Fitting a nanobody to a DUF1462 family protein

A surface that mixes oily side chains with polar groups and exposed backbone poses a chemical problem: a binder must cover the oily parts without leaving buried polar atoms unpaired. Here that surface belongs to a DUF1462 family protein from the Terrabacteria group, and the binder is a nanobody. All structures and binding outcomes below are computed predictions, not measurements.

Target sequence: MEQPVTVRIFGTLIACREGTVDAWRDTAAFARRALGKRFGNRVAVEYYALFSPEMDRFPEVVALVAAGQGQVPLVFVEGELLSSGGKVSVPDIRRRLEAIGLKPQL

Starting nanobody: EVQLVESGGGLVQPGGSLRLSCAASDYPVSSLETGWYRQAPGKGREFVAAIFIDGGTDYADSVKGRFTISRDNSKNTVYLQMNSLRAEDTAVYYCAAVDLIRNGNFYWGQGTQVTVSS

Computed backbone of the complex, before any changes:
Amino acid sequence: MEQPVTVRIFGTLIACREGTVDAWRDTAAFARRALGKRFGNRVAVEYYALFSPEMDRFPEVVALVAAGQGQVPLVFVEGELLSSGGKVSVPDIRRRLEAIGLKPQL
Amino acid sequence: EVQLVESGGGLVQPGGSLRLSCAASDYPVSSLETGWYRQAPGKGREFVAAIFIDGGTDYADSVKGRFTISRDNSKNTVYLQMNSLRAEDTAVYYCAAVDLIRNGNFYWGQGTQVTVSS
């Protein structure tokens, strides 16, 4: 497989204005660094804001949240939902990546 | 529980204008990321516009320059001003919001019909 495994995180653009940070953009950047250390360039972490034009690429995600079946943040690995709501869990993402056959570097 | 109620839809001629309102209840709109999606017959919901907690905005390319989203915290309401309407804008318009501060829940209104027809 020459293309990286894709992790997609769906959240929002802006952190809370009161200084409490669960800005999913920053969480996605952290996940990208941690997973990149473990898997190198064989994993790509993408972040999308639910209130953005890019969501036209993901009608199934919009439909899921419109049906009340998802909470921000949503995490997908290769198109399959890993988690909905709560926190983005790097350990859970790592376990899913290993289960589908990605081997750690180092 | 946040509740969202849309209003202001209707029938309008091409080139006309409408203003949609989305009134929020049970939580301040100033603490929500809020936006509009629309759904034409036979299509999925399509992003239209968003206003973020810090006041920043974003728009779909198809509506840039024609639509303006705004927020009035004193009325707990978000507006979508739609100018230069086209037949392609015909859809049910849904207000949506995310409560990032408390729970990450996504809320939808029931929708308001906008029909652009000569």

Numbering runs sequentially along each chain, with no antibody scheme. Every replacement is made in the binder, on the parent sequence, meaning the best design so far.

Binder Glu33 in CDR1 rests against target Phe51, while Gly104 in CDR3 shares a backbone hydrogen bond with target Val72. What follows from Glu33 to Asn with Gly104 to Arg?

The pair is predicted to be beneficial and enters the parent sequence. Asn33 keeps the Phe51 contact and hydrogen-bonds to target Thr12, Arg104 lies against target Trp24 and Val72, and binder Phe52 now reaches Phe51. A neutral amide may suit the edge of this ring better than a carboxylate, though either replacement could be responsible.

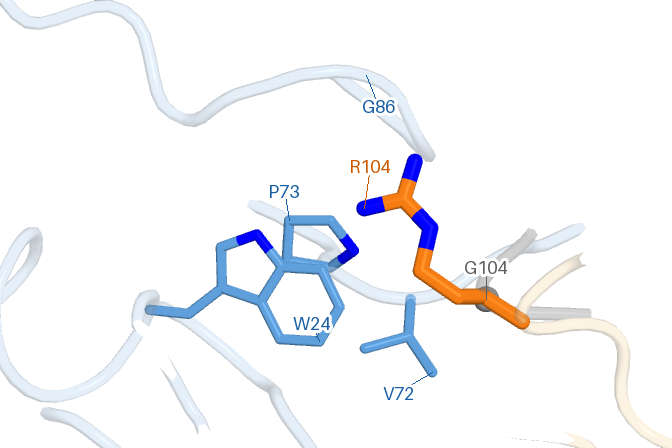
Gly104 to Arg, with the old side chain gray, the new one orange, and target Trp24, Val72, Pro73 and Gly86 blue. Throughout, dashed lines are the polar contacts of just the one model drawn; only those that persist from model to model count as bonds in the text.

Binder Asn103 only grazes target Gln71, and Arg104 meets target Trp24 and Val72. How do Asn103 to Leu and Arg104 to Lys fare?

Predicted affinity is lower, so the parent sequence stands. Leu103 finds no lasting partner, Lys104 merely brushes target Gln71 and Val72, and binder Trp108 loses its hold on target Val65. Lysine preserves the charge, so arginine's broader, flatter tip may matter, but the leucine could also be at fault.

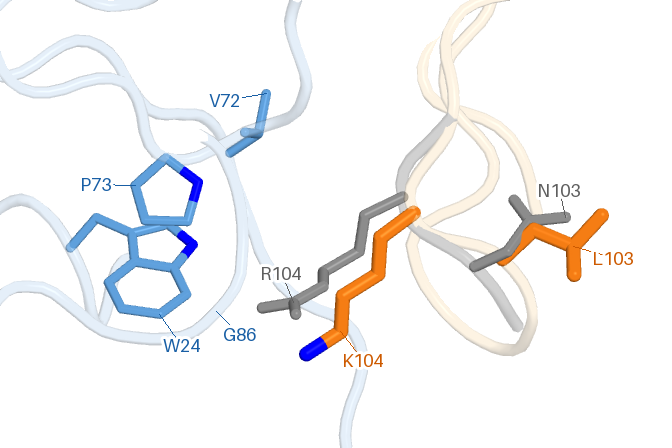
Arg104 to Lys and Asn103 to Leu, with target Trp24 and Val72.

Binder Phe52 in CDR2 touches target Phe51, and Phe106 in CDR3 sits among target Leu50, Val65 and Val72. What happens with Phe52 to Trp and Phe106 to Gly?

This step is predicted to be strongly deleterious and is dropped. No reliable bound arrangement emerges. Glycine presumably vacates a hydrophobic patch, while tryptophan may crowd its neighbours.

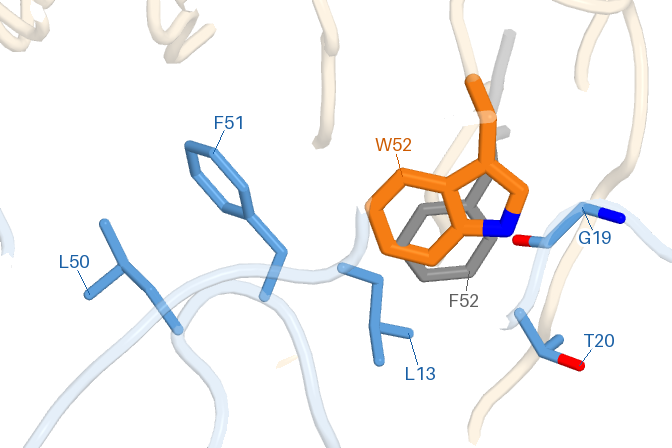
Phe52 to Trp, with target Leu13, Leu50 and Phe51.

Next to Phe106 and its hydrophobic partners, binder Asn105 hydrogen-bonds to target Gln71. What about Asn105 to Gln with Phe106 to Tyr?

Predicted affinity is much lower, and neither is kept. The binder cannot be placed with confidence, so contacts offer no explanation. A longer amide might miss its partner, or the added hydroxyl might be buried unpaired.

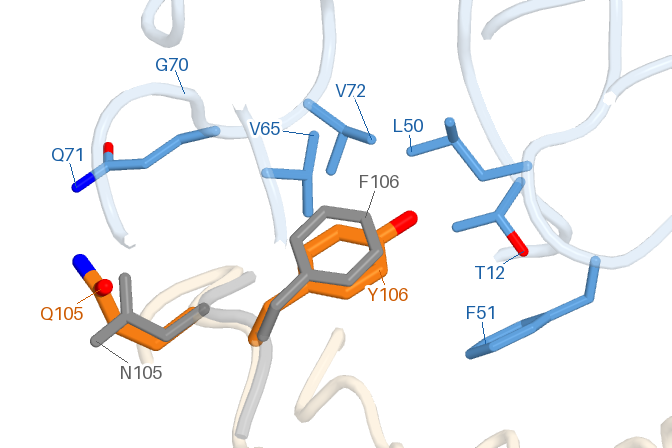
Phe106 to Tyr and Asn105 to Gln, with target Leu50, Val65, Gln71 and Val72.

Binder Val98 in CDR3 contacts target Phe51 and Val72, sharing the latter with Phe106. What is the effect of Val98 to Phe with Phe106 to Asn?

The pair is expected to reduce affinity and is set aside. Phe98 adds contact with target Thr12. Asn106 bonds to the backbone of target Val65, but binder Trp108 loses its own bond there, and position 106 gives up target Leu50 and Val72. The lost hydrophobic contact may outweigh the gains.

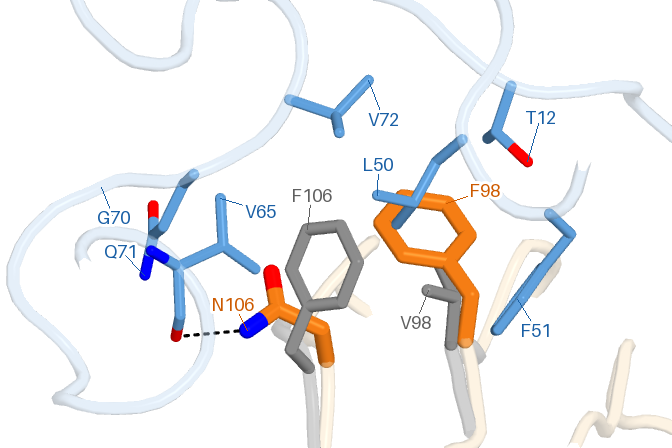
Phe106 to Asn and Val98 to Phe, with target Thr12, Phe51, Val65 and Val72.

Binder Asn33 and Asn105 hydrogen-bond to target Thr12 and Gln71, respectively. How does the design respond to Asn33 to Tyr and Asn105 to Thr?

Predicted affinity falls sharply, leaving the parent sequence unchanged. There is no trustworthy complex to inspect, but both hydrogen bonds are plausibly disturbed.

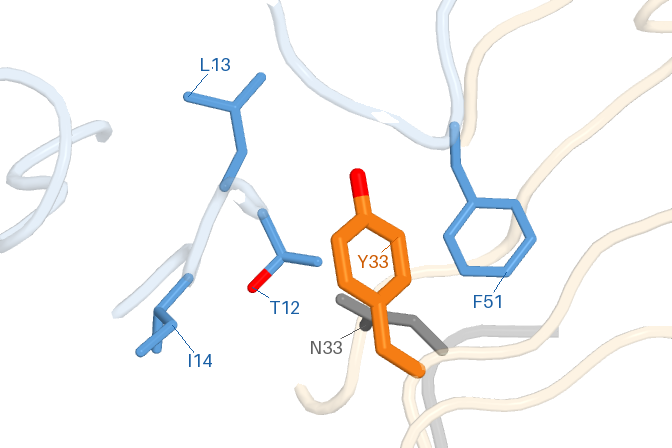
Asn33 to Tyr, with target Thr12, Leu13, Ile14 and Phe51.

In CDR3, Leu100 leans on target Thr12 and Ile14, while Asn103 still skims target Gln71. What comes of Leu100 to Val with Asn103 to Ser?

Predicted affinity is higher, and both are carried forward. Val100 pairs backbone to backbone with target Ala15, and the Ser103 backbone bonds to Gln71. Binder Ile53 gains target Thr20, although Arg104 leaves target Trp24. Smaller side chains may together let the loop's backbone settle closer.

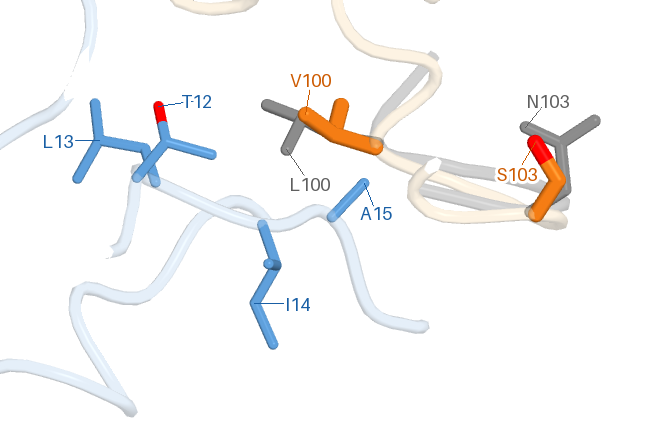
Leu100 to Val and Asn103 to Ser, with target Thr12, Ile14 and Ala15.

Binder Phe106 now touches target Leu50, Val65, Val72 and Leu74. What does Phe106 to Ile do alone?

It is expected to enhance affinity and joins the parent sequence. Ile106 contacts target Val65, Gly70, Gln71 and Val72 and forms a backbone hydrogen bond with Gly70, while binder Val98 reaches target Thr12. A compact, branched hydrophobe apparently covers the patch while allowing the two backbones to meet.

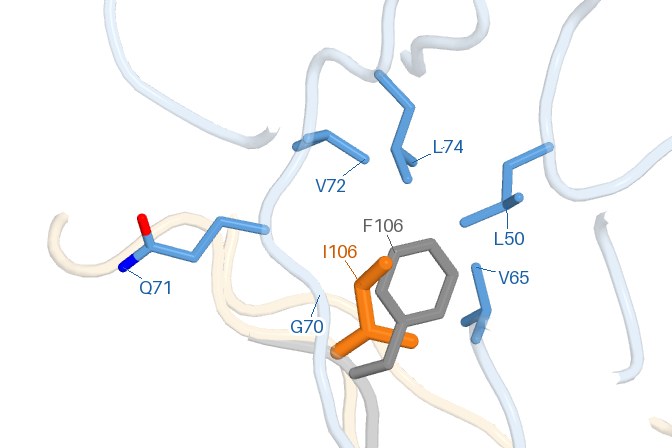
Phe106 to Ile, with target Val65, Gly70, Gln71 and Val72.

Binder Ala96, at the base of CDR3, touches target Phe51. How does Ala96 to Leu compare?

It is predicted to be neutral, and alanine stays. Leu96 also touches Phe51, but binder Tyr37 no longer does, suggesting that one contact is traded for another.

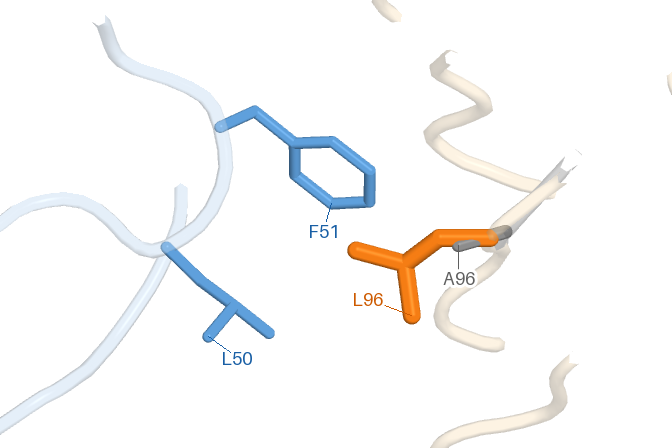
Ala96 to Leu, with target Leu50 and Phe51.

Binder Gly35 in CDR1 lies just within reach of target Phe51. What follows from Gly35 to Asp?

The replacement is predicted to be strongly deleterious and is rejected. No dependable binding geometry results. A likely cause is the cost of squeezing a charged group beside the ring, away from water.

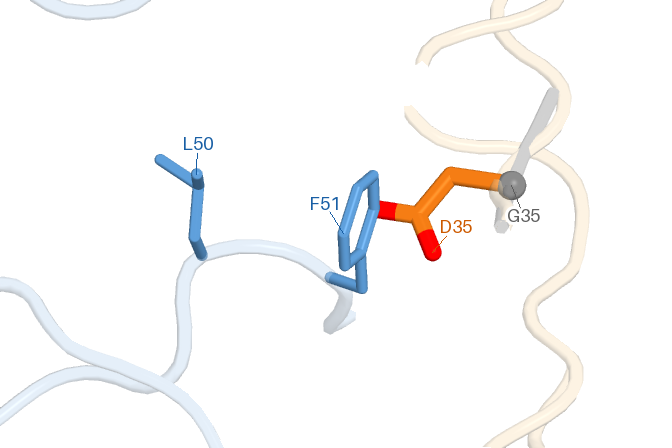
Gly35 to Asp, laid onto the parent's pose, with target Leu50 and Phe51.

At the same spot beside target Phe51, what does Gly35 to Pro do?

Predicted affinity is again much lower, so glycine remains. Pro35 contacts Phe51, but binder Tyr37 and Ala50 lose that ring, and Tyr37 also loses target Met55. With both a charged and a nonpolar residue disfavored, the position probably needs glycine's small size or backbone freedom.

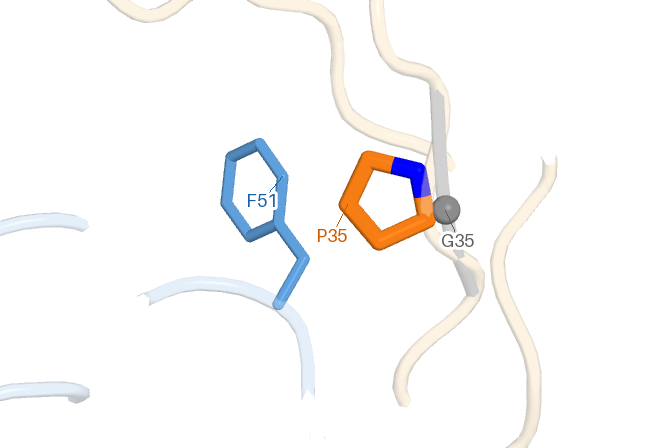
Gly35 to Pro, with target Phe51.

Binder Ile53 in CDR2 covers target Ala15 and Thr20, and Ile106 lies against target Val65 and Gly70 through Val72. What results from Ile53 to Ser with Ile106 to Gln?

The step is expected to reduce affinity greatly and is discarded. Ser53 scarcely reaches Ala15. Gln106 bonds to the target backbone at Gly70 and Val72, but binder Ser103 and Arg104 lose their backbone bonds. New polar contacts seem not to repay the loss of two hydrophobic side chains and the existing pairing.

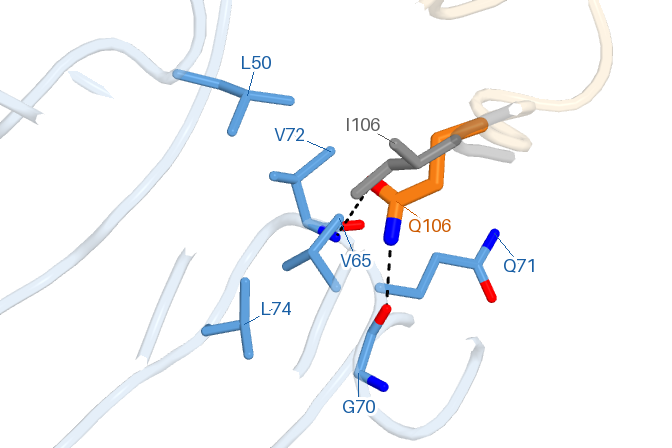
Ile106 to Gln, with target Val65, Gly70, Gln71 and Val72.

Binder Asn33 now bonds to target Thr12 and the Leu13 backbone, and both it and Ala50 in CDR2 touch target Phe51. What about Asn33 to Ile with Ala50 to Trp?

Predicted affinity is far lower, and the parent sequence holds. No convincing complex forms in the model. Lost hydrogen bonds, crowding by tryptophan, or both could be responsible.

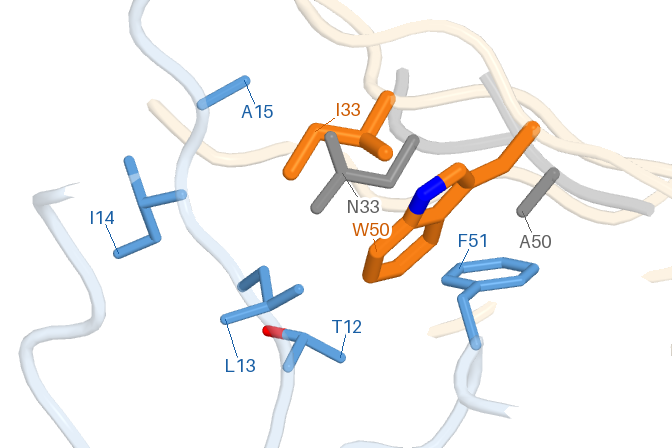
Asn33 to Ile and Ala50 to Trp, with target Thr12, Leu13 and Phe51.

Starting from those same contacts, what does Asn33 to Ile do by itself?

It is predicted to be deleterious, though less so than the pair, and is not kept. Ile33 touches target Leu13 and Phe51 without the hydrogen bonds, and binder Tyr37 and Phe52 slip off Phe51. The small amide appears to anchor this region, and the milder loss suggests that Trp50 adds harm of its own.

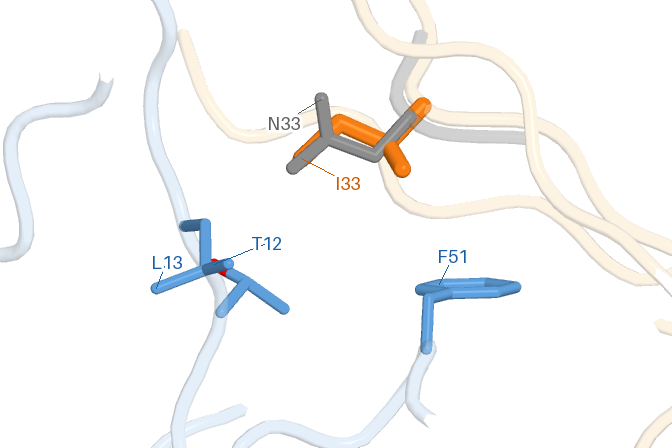
Asn33 to Ile, with target Thr12, Leu13 and Phe51.

Binder Tyr59 in CDR2 brushes target Pro53, as Ile101 in CDR3 does target Ala15. How do Tyr59 to Lys and Ile101 to Tyr fare?

The pair is predicted to be neutral and is not adopted. Tyr101 rests more fully on Ala15, while Lys59 remains marginal. Both positions probably lie at the rim of the interface.

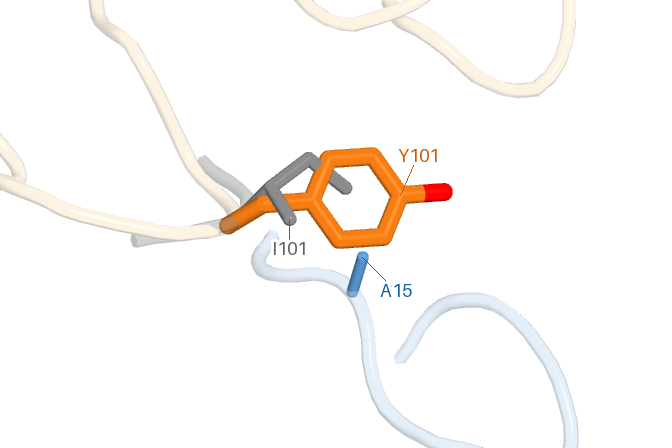
Ile101 to Tyr, with target Ala15.

Given that light contact with target Ala15, what is the effect of Ile101 to Val?

Predicted affinity is about the same, so isoleucine stays. Valine touches Ala15 just as faintly, consistent with a side chain that contributes little.

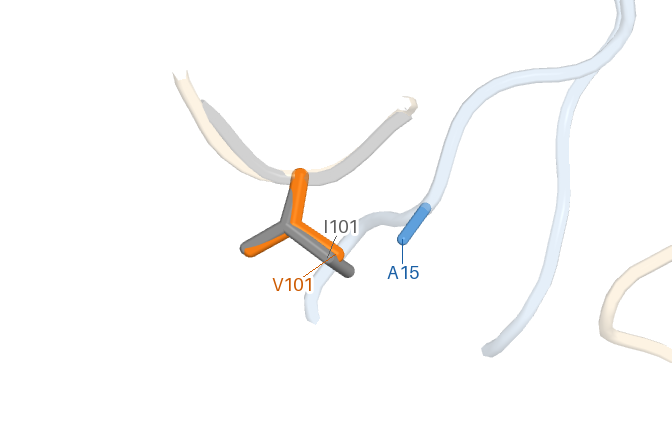
Ile101 to Val, with target Ala15.

Binder Asp58 in CDR2 sits against target Pro53. What happens with Asp58 to Asn?

The replacement is predicted to be beneficial and is retained. Asn58 hydrogen-bonds to the backbone of target Phe51. The likely reason is that an amide can donate a hydrogen bond to a carbonyl, which a carboxylate cannot.

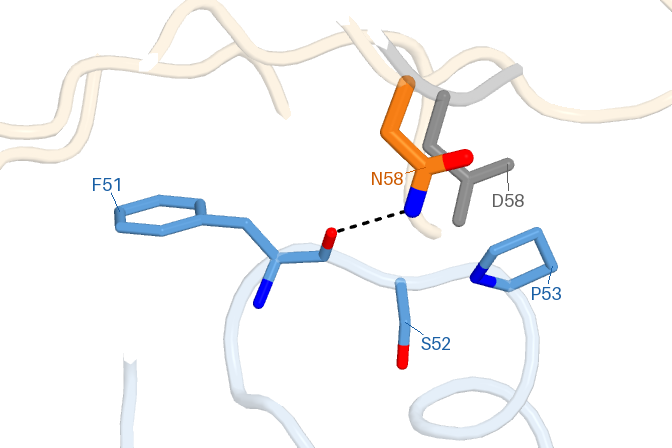
Asp58 to Asn, with target Phe51, Ser52 and Pro53.

The best design overall carries Glu33 to Asn, Asp58 to Asn, Leu100 to Val, Asn103 to Ser, Gly104 to Arg and Phe106 to Ile. Its predicted affinity is far higher than that of the start, and its interface is modelled with confidence.

Final nanobody: EVQLVESGGGLVQPGGSLRLSCAASDYPVSSLNTGWYRQAPGKGREFVAAIFIDGGTNYADSVKGRFTISRDNSKNTVYLQMNSLRAEDTAVYYCAAVDVIRSRNIYWGQGTQVTVSS

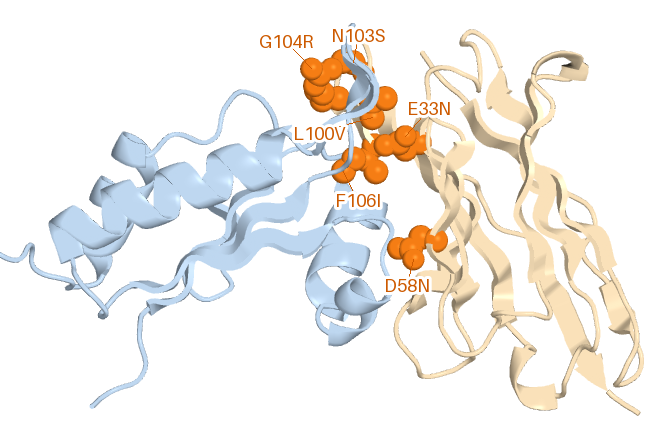
The final complex, with the target pale blue, the binder pale orange, and side chains that differ from the start as orange spheres.

The predictions favor a binder that surrounds target Phe51 with Tyr37, Phe47, Ala50, Phe52, Ala96 and Val98, with Gly35 leaving room. Small neutral amides at binder positions 33 and 58 supply hydrogen bonds around this pocket. Nearby, they favor a branched hydrophobe at 106, joined by Trp108 on target Val65, and a CDR3 backbone that bonds to target Gly70 through Val72. Binder Val100, Ser103 and Arg104 are favored too, as is keeping Ile53 and Asn105, though only on the evidence of paired replacements.

The predictions disfavor aspartate or proline at binder position 35 and isoleucine at 33. Less certainly, they argue against bulk at 50 and against glycine or polar side chains at 106. The replacements tried at 59, 96 and 101 offer no predicted gain.